Client: The target is a GTA-gp10 family protein from Phyllobacteriaceae: MISATFDGAEREFRIRREHVPYLERAMGRPLYAILRDFTAGEWRFDDVAAIVSFALHGPAPSDRQAMAFARQAAHYGVTLRASYAPHRNVVAVLERDGHGNFASLAADILTDTIFGDTKEASDA

The starting binder is: PPKPSWISPTVVREADEAIRQLRRAPERRKRRRAVRALMRYFRRNFRPDDARFRRIMRALRALL

Predicted structure:
Amino acid sequence: MISATFDGAEREFRIRREHVPYLERAMGRPLYAILRDFTAGEWRFDDVAAIVSFALHGPAPSDRQAMAFARQAAHYGVTLRASYAPHRNVVAVLERDGHGNFASLAADILTDTIFGDTKEASDA
Amino acid sequence: PPKPSWISPTVVREADEAIRQLRRAPERRKRRRAVRALMRYFRRNFRPDDARFRRIMRALRALL
């Protein structure tokens, strides 16, 4: 979990491990590839927005339904496209203040998700 | 026991995509297995009085 000031308030950012496969499908590539892009200074607006928004707000109930359905469909050979729409307030902040100014936050979130302490993981 | 949920617009979109893929599936036996599994999933998880549920179930049933 990452704590940081966002839009004038202290906020907590976390991507739960069970949500990673769905988020990777929605973003079209592994989270590690996105982190490598950020390290190279190649932070796309859509990538920053999706990471920050998903970490801040988590999946909506409809996203959880879609994740569960997609898992069921994949078991029977039906590969569904995933999508995730960033929260409007997150998009607005990134547009107002410049999404590059949030790239280090997004990279910290990704690092925590990919390499985070196993004690924080709920997979045991 | 958990209560069934209303179907979200995202799941409706995904179900329609699944139906499109299954309509194109070349093997009838595998298609029918997948269709039956998705119908069971829908019956278990979503309200049968949801108009979107009924539409999706009709479309799935047509692929059997």

Consultant: Every structure and binding outcome here is computed, not measured.

Client: How does the binder with R40I and Y41N fare against the target compared with the start?

Consultant: It is predicted to fare worse. In the binder's second helix, Tyr41 lies against target Ala68, Phe69 and Gln72 and hydrogen-bonds to the Phe69 backbone, while Arg40 only grazes target Tyr76. The variant has no reliable pose. Losing the ring is the likelier cause, though the replacements come together. The start remains the parent, the design we build on.

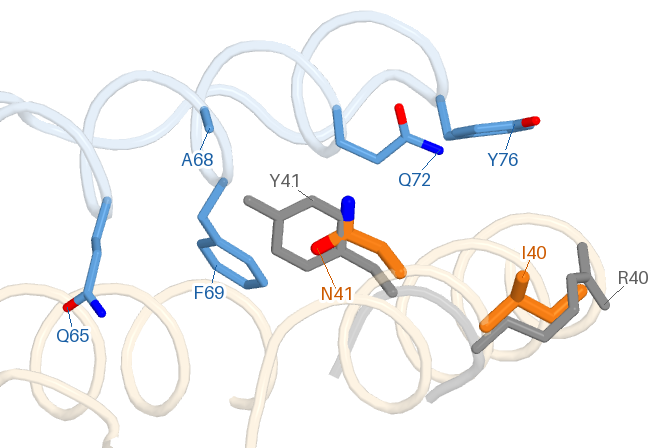
R40I and Y41N near target Phe69, Gln72 and Tyr76, with old side chains gray, new ones orange and target residues blue. Throughout, dashed lines are the polar contacts of just the one model drawn; only those that persist from model to model count as bonds in the text.

Client: Can I order V11P without worrying about losing binding?

Consultant: No, predicted binding drops sharply. Val11, in the binder's first helix, nestles against target Gln65, Ala66 and Phe69. With proline, the binder cannot be placed with confidence. Proline lacks a backbone amide hydrogen and may distort this stretch of helix.

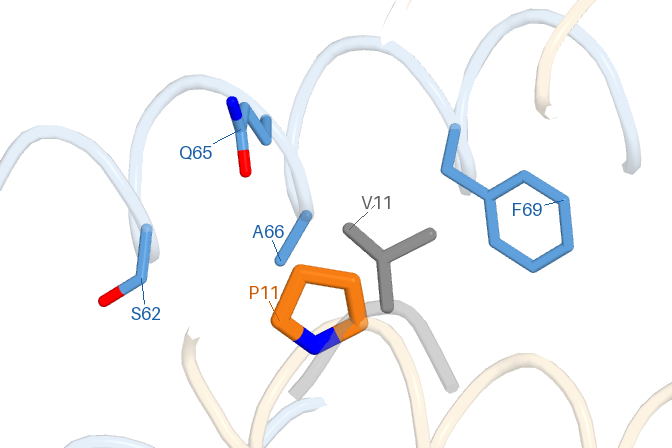
V11P beside target Gln65, Ala66 and Phe69.

Client: Is it true that F46S would leave binding unaffected?

Consultant: No, binding is expected to fall steeply. Phe46, in a binder loop, rests on target Gln65, and serine leaves no dependable pose. A small polar side chain probably cannot replace the ring's broad surface.

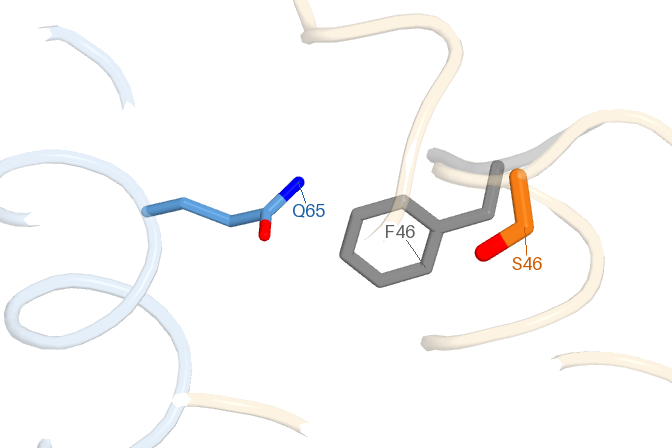
F46S beside target Gln65.

Client: How does I7E compare with the parent?

Consultant: It is predicted to fare far worse. Binder loop residue Ile7 only brushes target Gln65, so direct contact hardly explains why the variant has no settled pose. Isoleucine may support the binder's own fold in a way a charged side chain cannot.

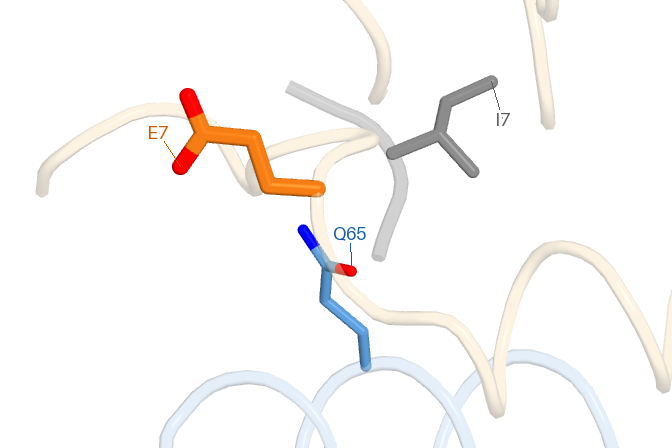
I7E near target Gln65, with the variant laid onto the parent's pose.

Client: Can I order R13E without losing binding?

Consultant: Yes, predicted binding holds steady. Arg13, in the binder's first helix, skims target Ser83, and glutamate makes no lasting target contact. Binder Gln21 also stops leaning on target Val78. Position 13 seems peripheral enough to tolerate a charge reversal, but with no gain, the replacement is not kept.

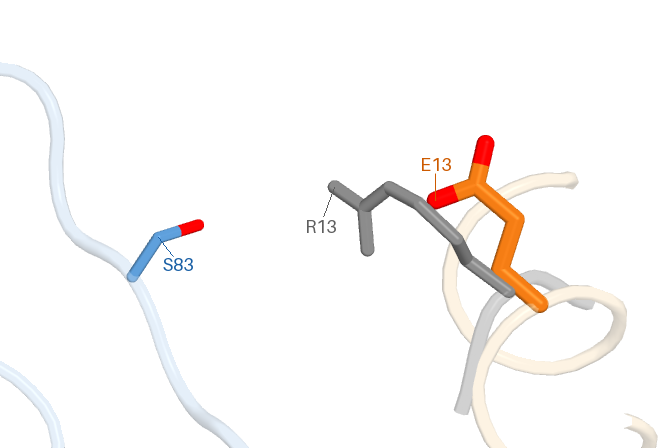
R13E near target Ser83.

Client: Would Q21R with F46Y leave binding unaffected?

Consultant: No, modelled binding drops greatly. In the binder's first helix, Gln21 touches target Val78 and hydrogen-bonds to the backbone of target Thr79, while binder Phe46 covers target Gln65. No convincing complex emerges. The longer, charged arginine or the added ring hydroxyl could be responsible, and this round cannot separate them.

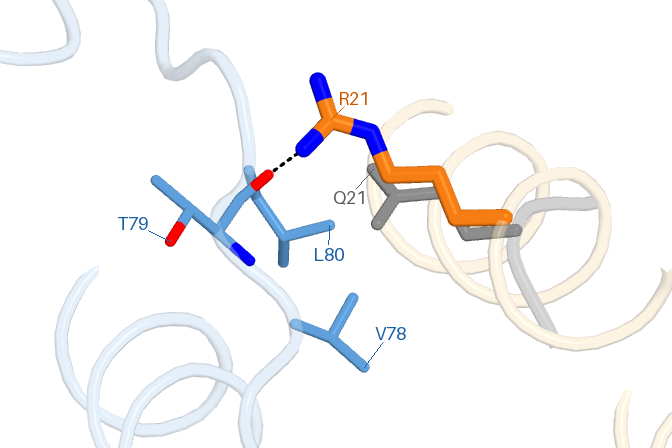
Q21R beside target Val78, Thr79 and Leu80.

Client: How does A18K fare?

Consultant: Far worse than the parent, by prediction. Ala18, in the binder's first helix, sits just within reach of target Phe69, Val78 and Leu80. Lysine gives no trustworthy pose, plausibly because it pushes bulk and charge into a tight, nonpolar space.

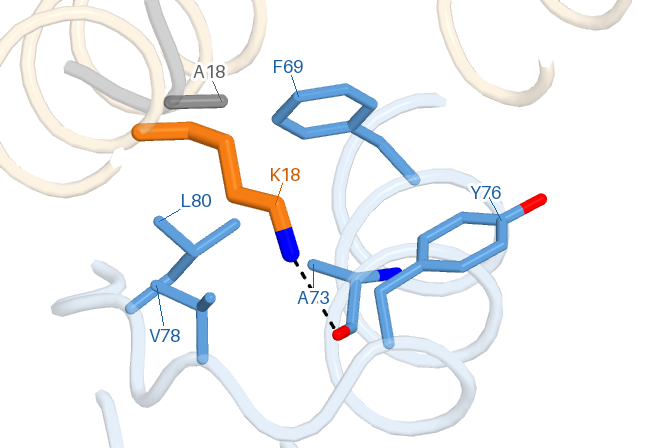
A18K among target Phe69, Val78 and Leu80.

Client: Can I order T10V with E14T and expect to keep binding?

Consultant: No, predicted binding drops. Both sit in the binder's first helix. Thr10 rests on target Ala66, which valine scarcely reaches. Thr14 keeps Glu14's contacts with target Phe69 and Leu80 but loses Ala66. Binder Ala18 now meets target Leu80, which may not make up for the thinner coverage of Ala66.

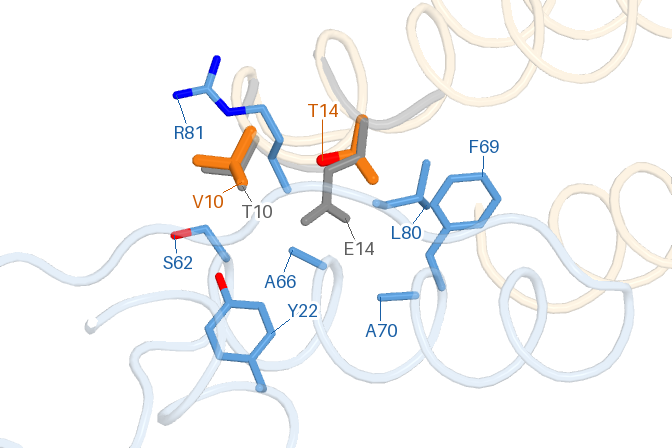
T10V and E14T near target Ala66, Phe69 and Leu80.

Client: Is it true that R33E would leave binding unaffected?

Consultant: Yes, predicted binding is essentially unaffected. Arginine and glutamate both lie against target Tyr76 from the binder's second helix, suggesting that this contact depends little on charge. The parent keeps Arg33.

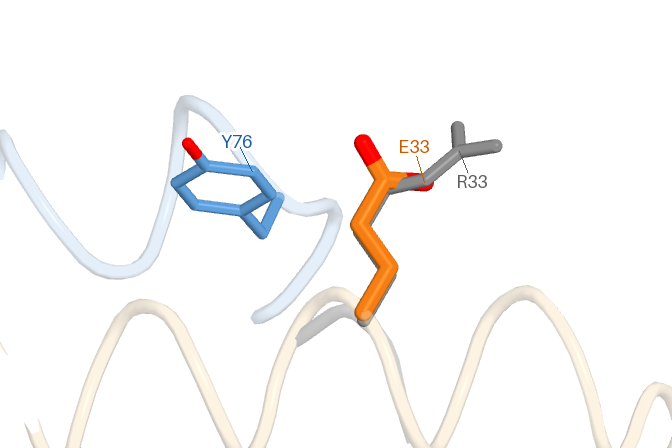
R33E beside target Tyr76.

Client: How does L22W with F46S fare against the parent?

Consultant: It is computed to fare far worse. Leu22, in the binder's first helix, meets target Val78, and binder Phe46 meets target Gln65. The variant's placement is uncertain. F46S alone already does comparable harm, so we learn little about tryptophan here.

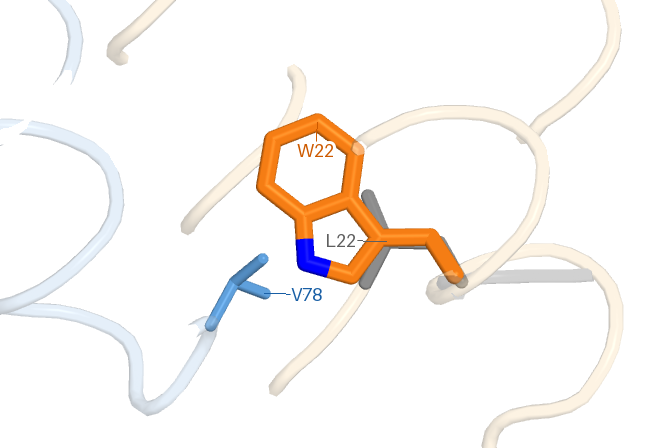
L22W beside target Val78.

Client: Can I order Y41S without worrying about binding?

Consultant: No, expect a large drop. Serine removes the ring that binder Tyr41 spreads across target Ala68, Phe69 and Gln72, and no reliable pose remains. This round isolates position 41 and suggests that a small polar residue cannot cover that patch.

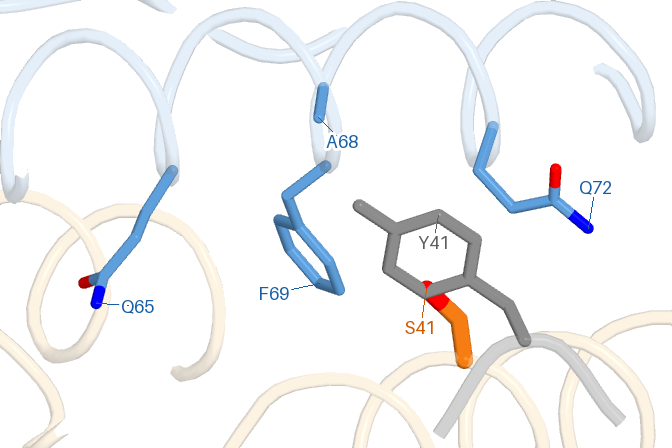
Y41S near target Ala68, Phe69 and Gln72.

Client: Would binding be unchanged by E14N with F46E?

Consultant: No, it is predicted to fall sharply. The parent's Glu14 contacts target Ala66, Phe69 and Leu80, and its Phe46 contacts target Gln65. The variant finds no clear seat on the target. Trading that ring for a charge may be enough, given F46S, but the shorter Asn14 could contribute.

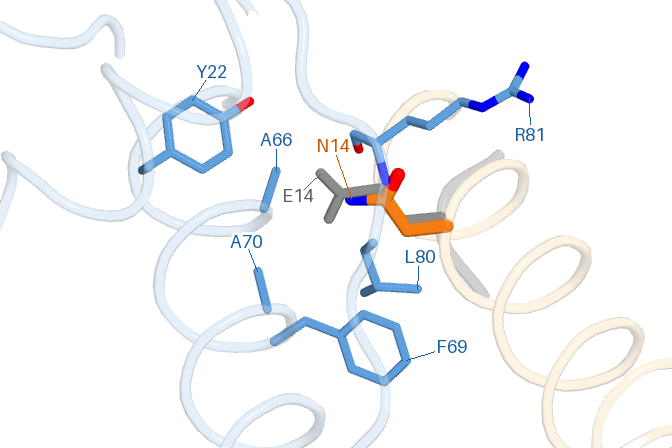
E14N near target Ala66, Phe69 and Leu80.

Client: How does T10K with Y41F fare compared with the parent?

Consultant: It is predicted to fare far better. Binder Lys10 keeps threonine's contact with target Ala66, adding a salt bridge to target Asp63 and a hydrogen bond to the backbone of target Ser83. Binder Phe41 gives up tyrosine's hydrogen bond but still covers target Ala68, Phe69 and Gln72, and binder Leu38 gains contact with that Gln72.

Lysine's reach and positive charge seem to suit this polar edge, while the ring at 41 appears to matter more than its hydroxyl. Neither replacement can take sole credit. Both go into the new parent.

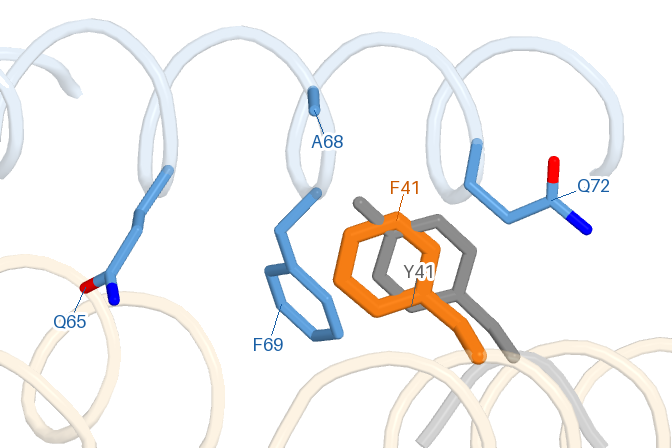
Y41F near target Ala68, Phe69 and Gln72.

Client: Can I add A37L to that parent without losing binding?

Consultant: No, modelled binding drops steeply. In the binder's second helix, leucine touches target Tyr76 just as alanine does. Binder Val11 gains contact with target Phe69, while binder Glu14 loses target Ala66. These shifts do not explain so large a loss, though extra bulk may disturb how the helix sits.

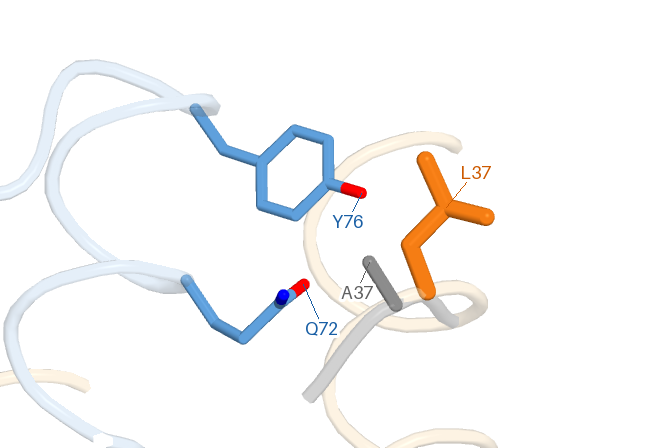
A37L beside target Gln72 and Tyr76.

Client: Is it true that A18M with F42Y would leave binding unaffected?

Consultant: No, a large drop is predicted. In this parent, Ala18 and Phe42 press on target Phe69 from the first and second helices. Enlarging both leaves no credible pose. Crowding around that target ring is plausible, but either replacement could be responsible.

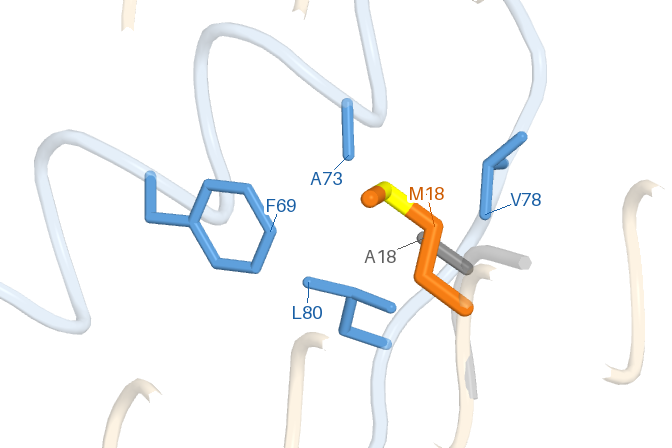
A18M among target Phe69, Ala73, Val78 and Leu80.

Client: Briefly, how does E17R compare with the parent?

Consultant: It fares better in the predictions. In the binder's first helix, Arg17 keeps glutamate's contact with target Leu80 and also reaches target Arg81. Binder Glu14 leaves target Ala66, lies against Arg81 and hydrogen-bonds to its backbone. The two arginines bring like charges close together, but the added contacts apparently outweigh the repulsion. E17R joins the parent.

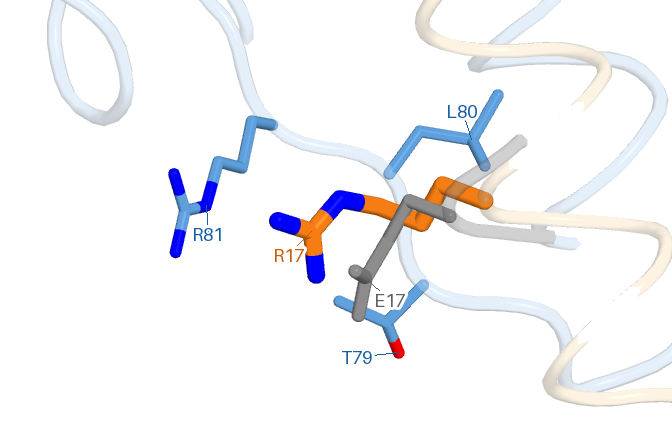
E17R beside target Thr79, Leu80 and Arg81.

Client: Can I order E14L without risking binding?

Consultant: No, binding is expected to drop. Binder Leu14 retains contact with target Phe69 and Leu80 and picks up Ala66, but loses target Arg81, including the backbone hydrogen bond. Binder Arg17 takes up a bond to that backbone while giving up its packing and charge proximity there. Binder Ala18 gains target Leu80, and binder Lys10 loses its bond to the target's Ser83 backbone. Glutamate's polar tip may organize this network in a way leucine cannot.

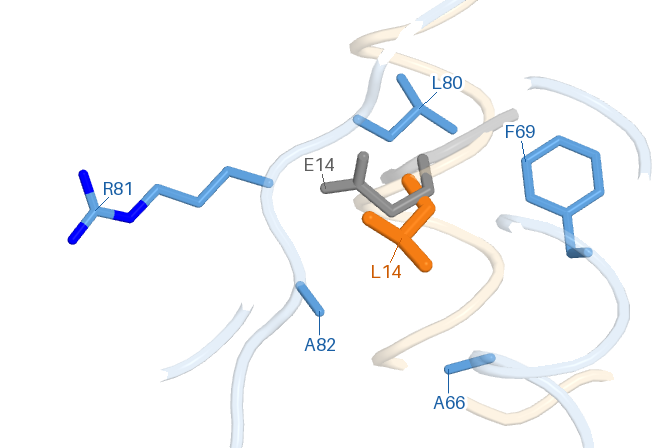
E14L near target Ala66, Phe69, Leu80 and Arg81.

Client: Would K10T with L22V leave binding as it is?

Consultant: No, computed binding falls greatly. The parent's Lys10 pairs with target Asp63 and hydrogen-bonds to target Ser83, while its Leu22 reaches target Val78. With both shortened, no dependable pose appears. Losing the salt bridge probably hurts, but the starting design docks with Thr10, so valine may share the blame.

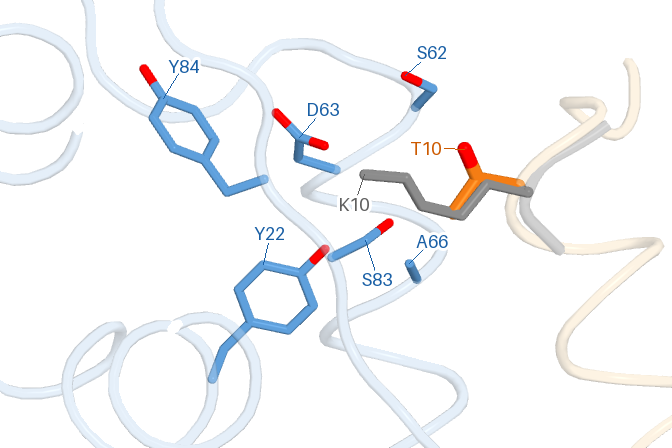
K10T near target Asp63, Ala66 and Ser83.

Client: How does F46L fare against the parent?

Consultant: It is predicted to fare far worse. Leucine hardly reaches target Gln65, where phenylalanine rests. Binder Ser8 also loses a hydrogen bond to that residue, although binder Trp6 gains contacts with target Pro61 and Ser62. With serine and leucine both costly, the flat ring seems to offer something beyond hydrophobicity.

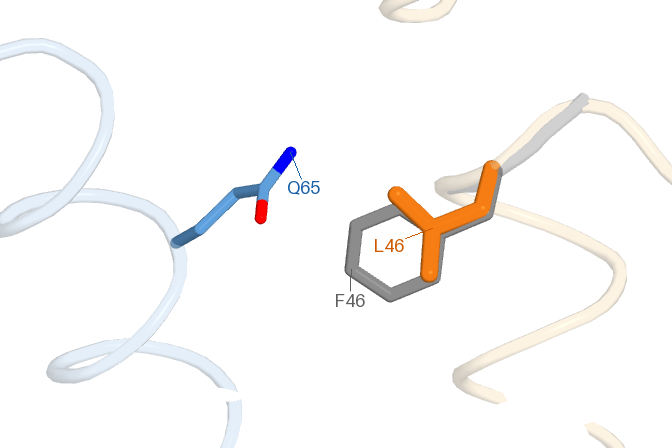
F46L beside target Gln65.

Client: Which design comes out best overall?

Consultant: The one carrying T10K, E17R and Y41F. It has a confidently modelled interface and is predicted to bind far better than the start.

Its sequence is: PPKPSWISPKVVREADRAIRQLRRAPERRKRRRAVRALMRFFRRNFRPDDARFRRIMRALRALL

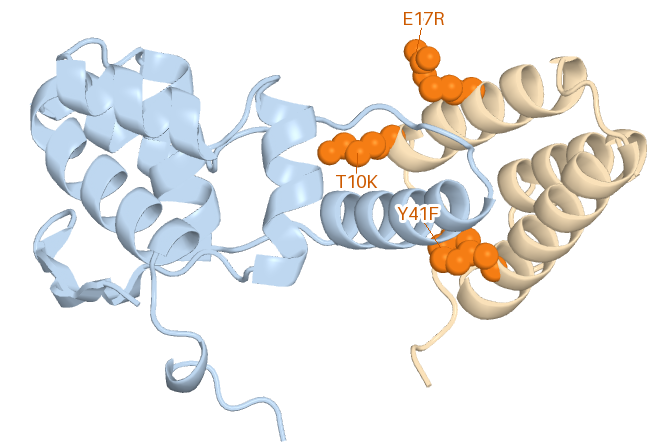
The whole final complex, with the target pale blue, the binder pale orange and side chains that differ from the start as orange spheres.

Client: What does this target want from a binder?

Consultant: The predictions favor a snug nonpolar surface around target Phe69, supplied by binder Ala15, Leu38, Phe41 and Phe42. Position 41 appears to need an aromatic ring, though not a hydroxyl. Target Gln65 is another anchor, covered by binder Phe46 and Val11 and hydrogen-bonded by binder Trp6 and Ser8.

At the edge, they favor long polar side chains: binder Lys10 toward target Asp63 and Ser83, and binder Glu14 and Arg17 along target Leu80 and Arg81. The gain with Lys10 is seen only alongside Phe41. Binder positions 13 and 33 tolerate charge reversal.

In the binder, they argue against glutamate at 7, proline at 11, leucine at 14, bulky replacements for Ala18 or Ala37, and removing the ring at 41 or 46. Light contact with the target does not make a position free to change, as binder Ile7 and Ala18 show.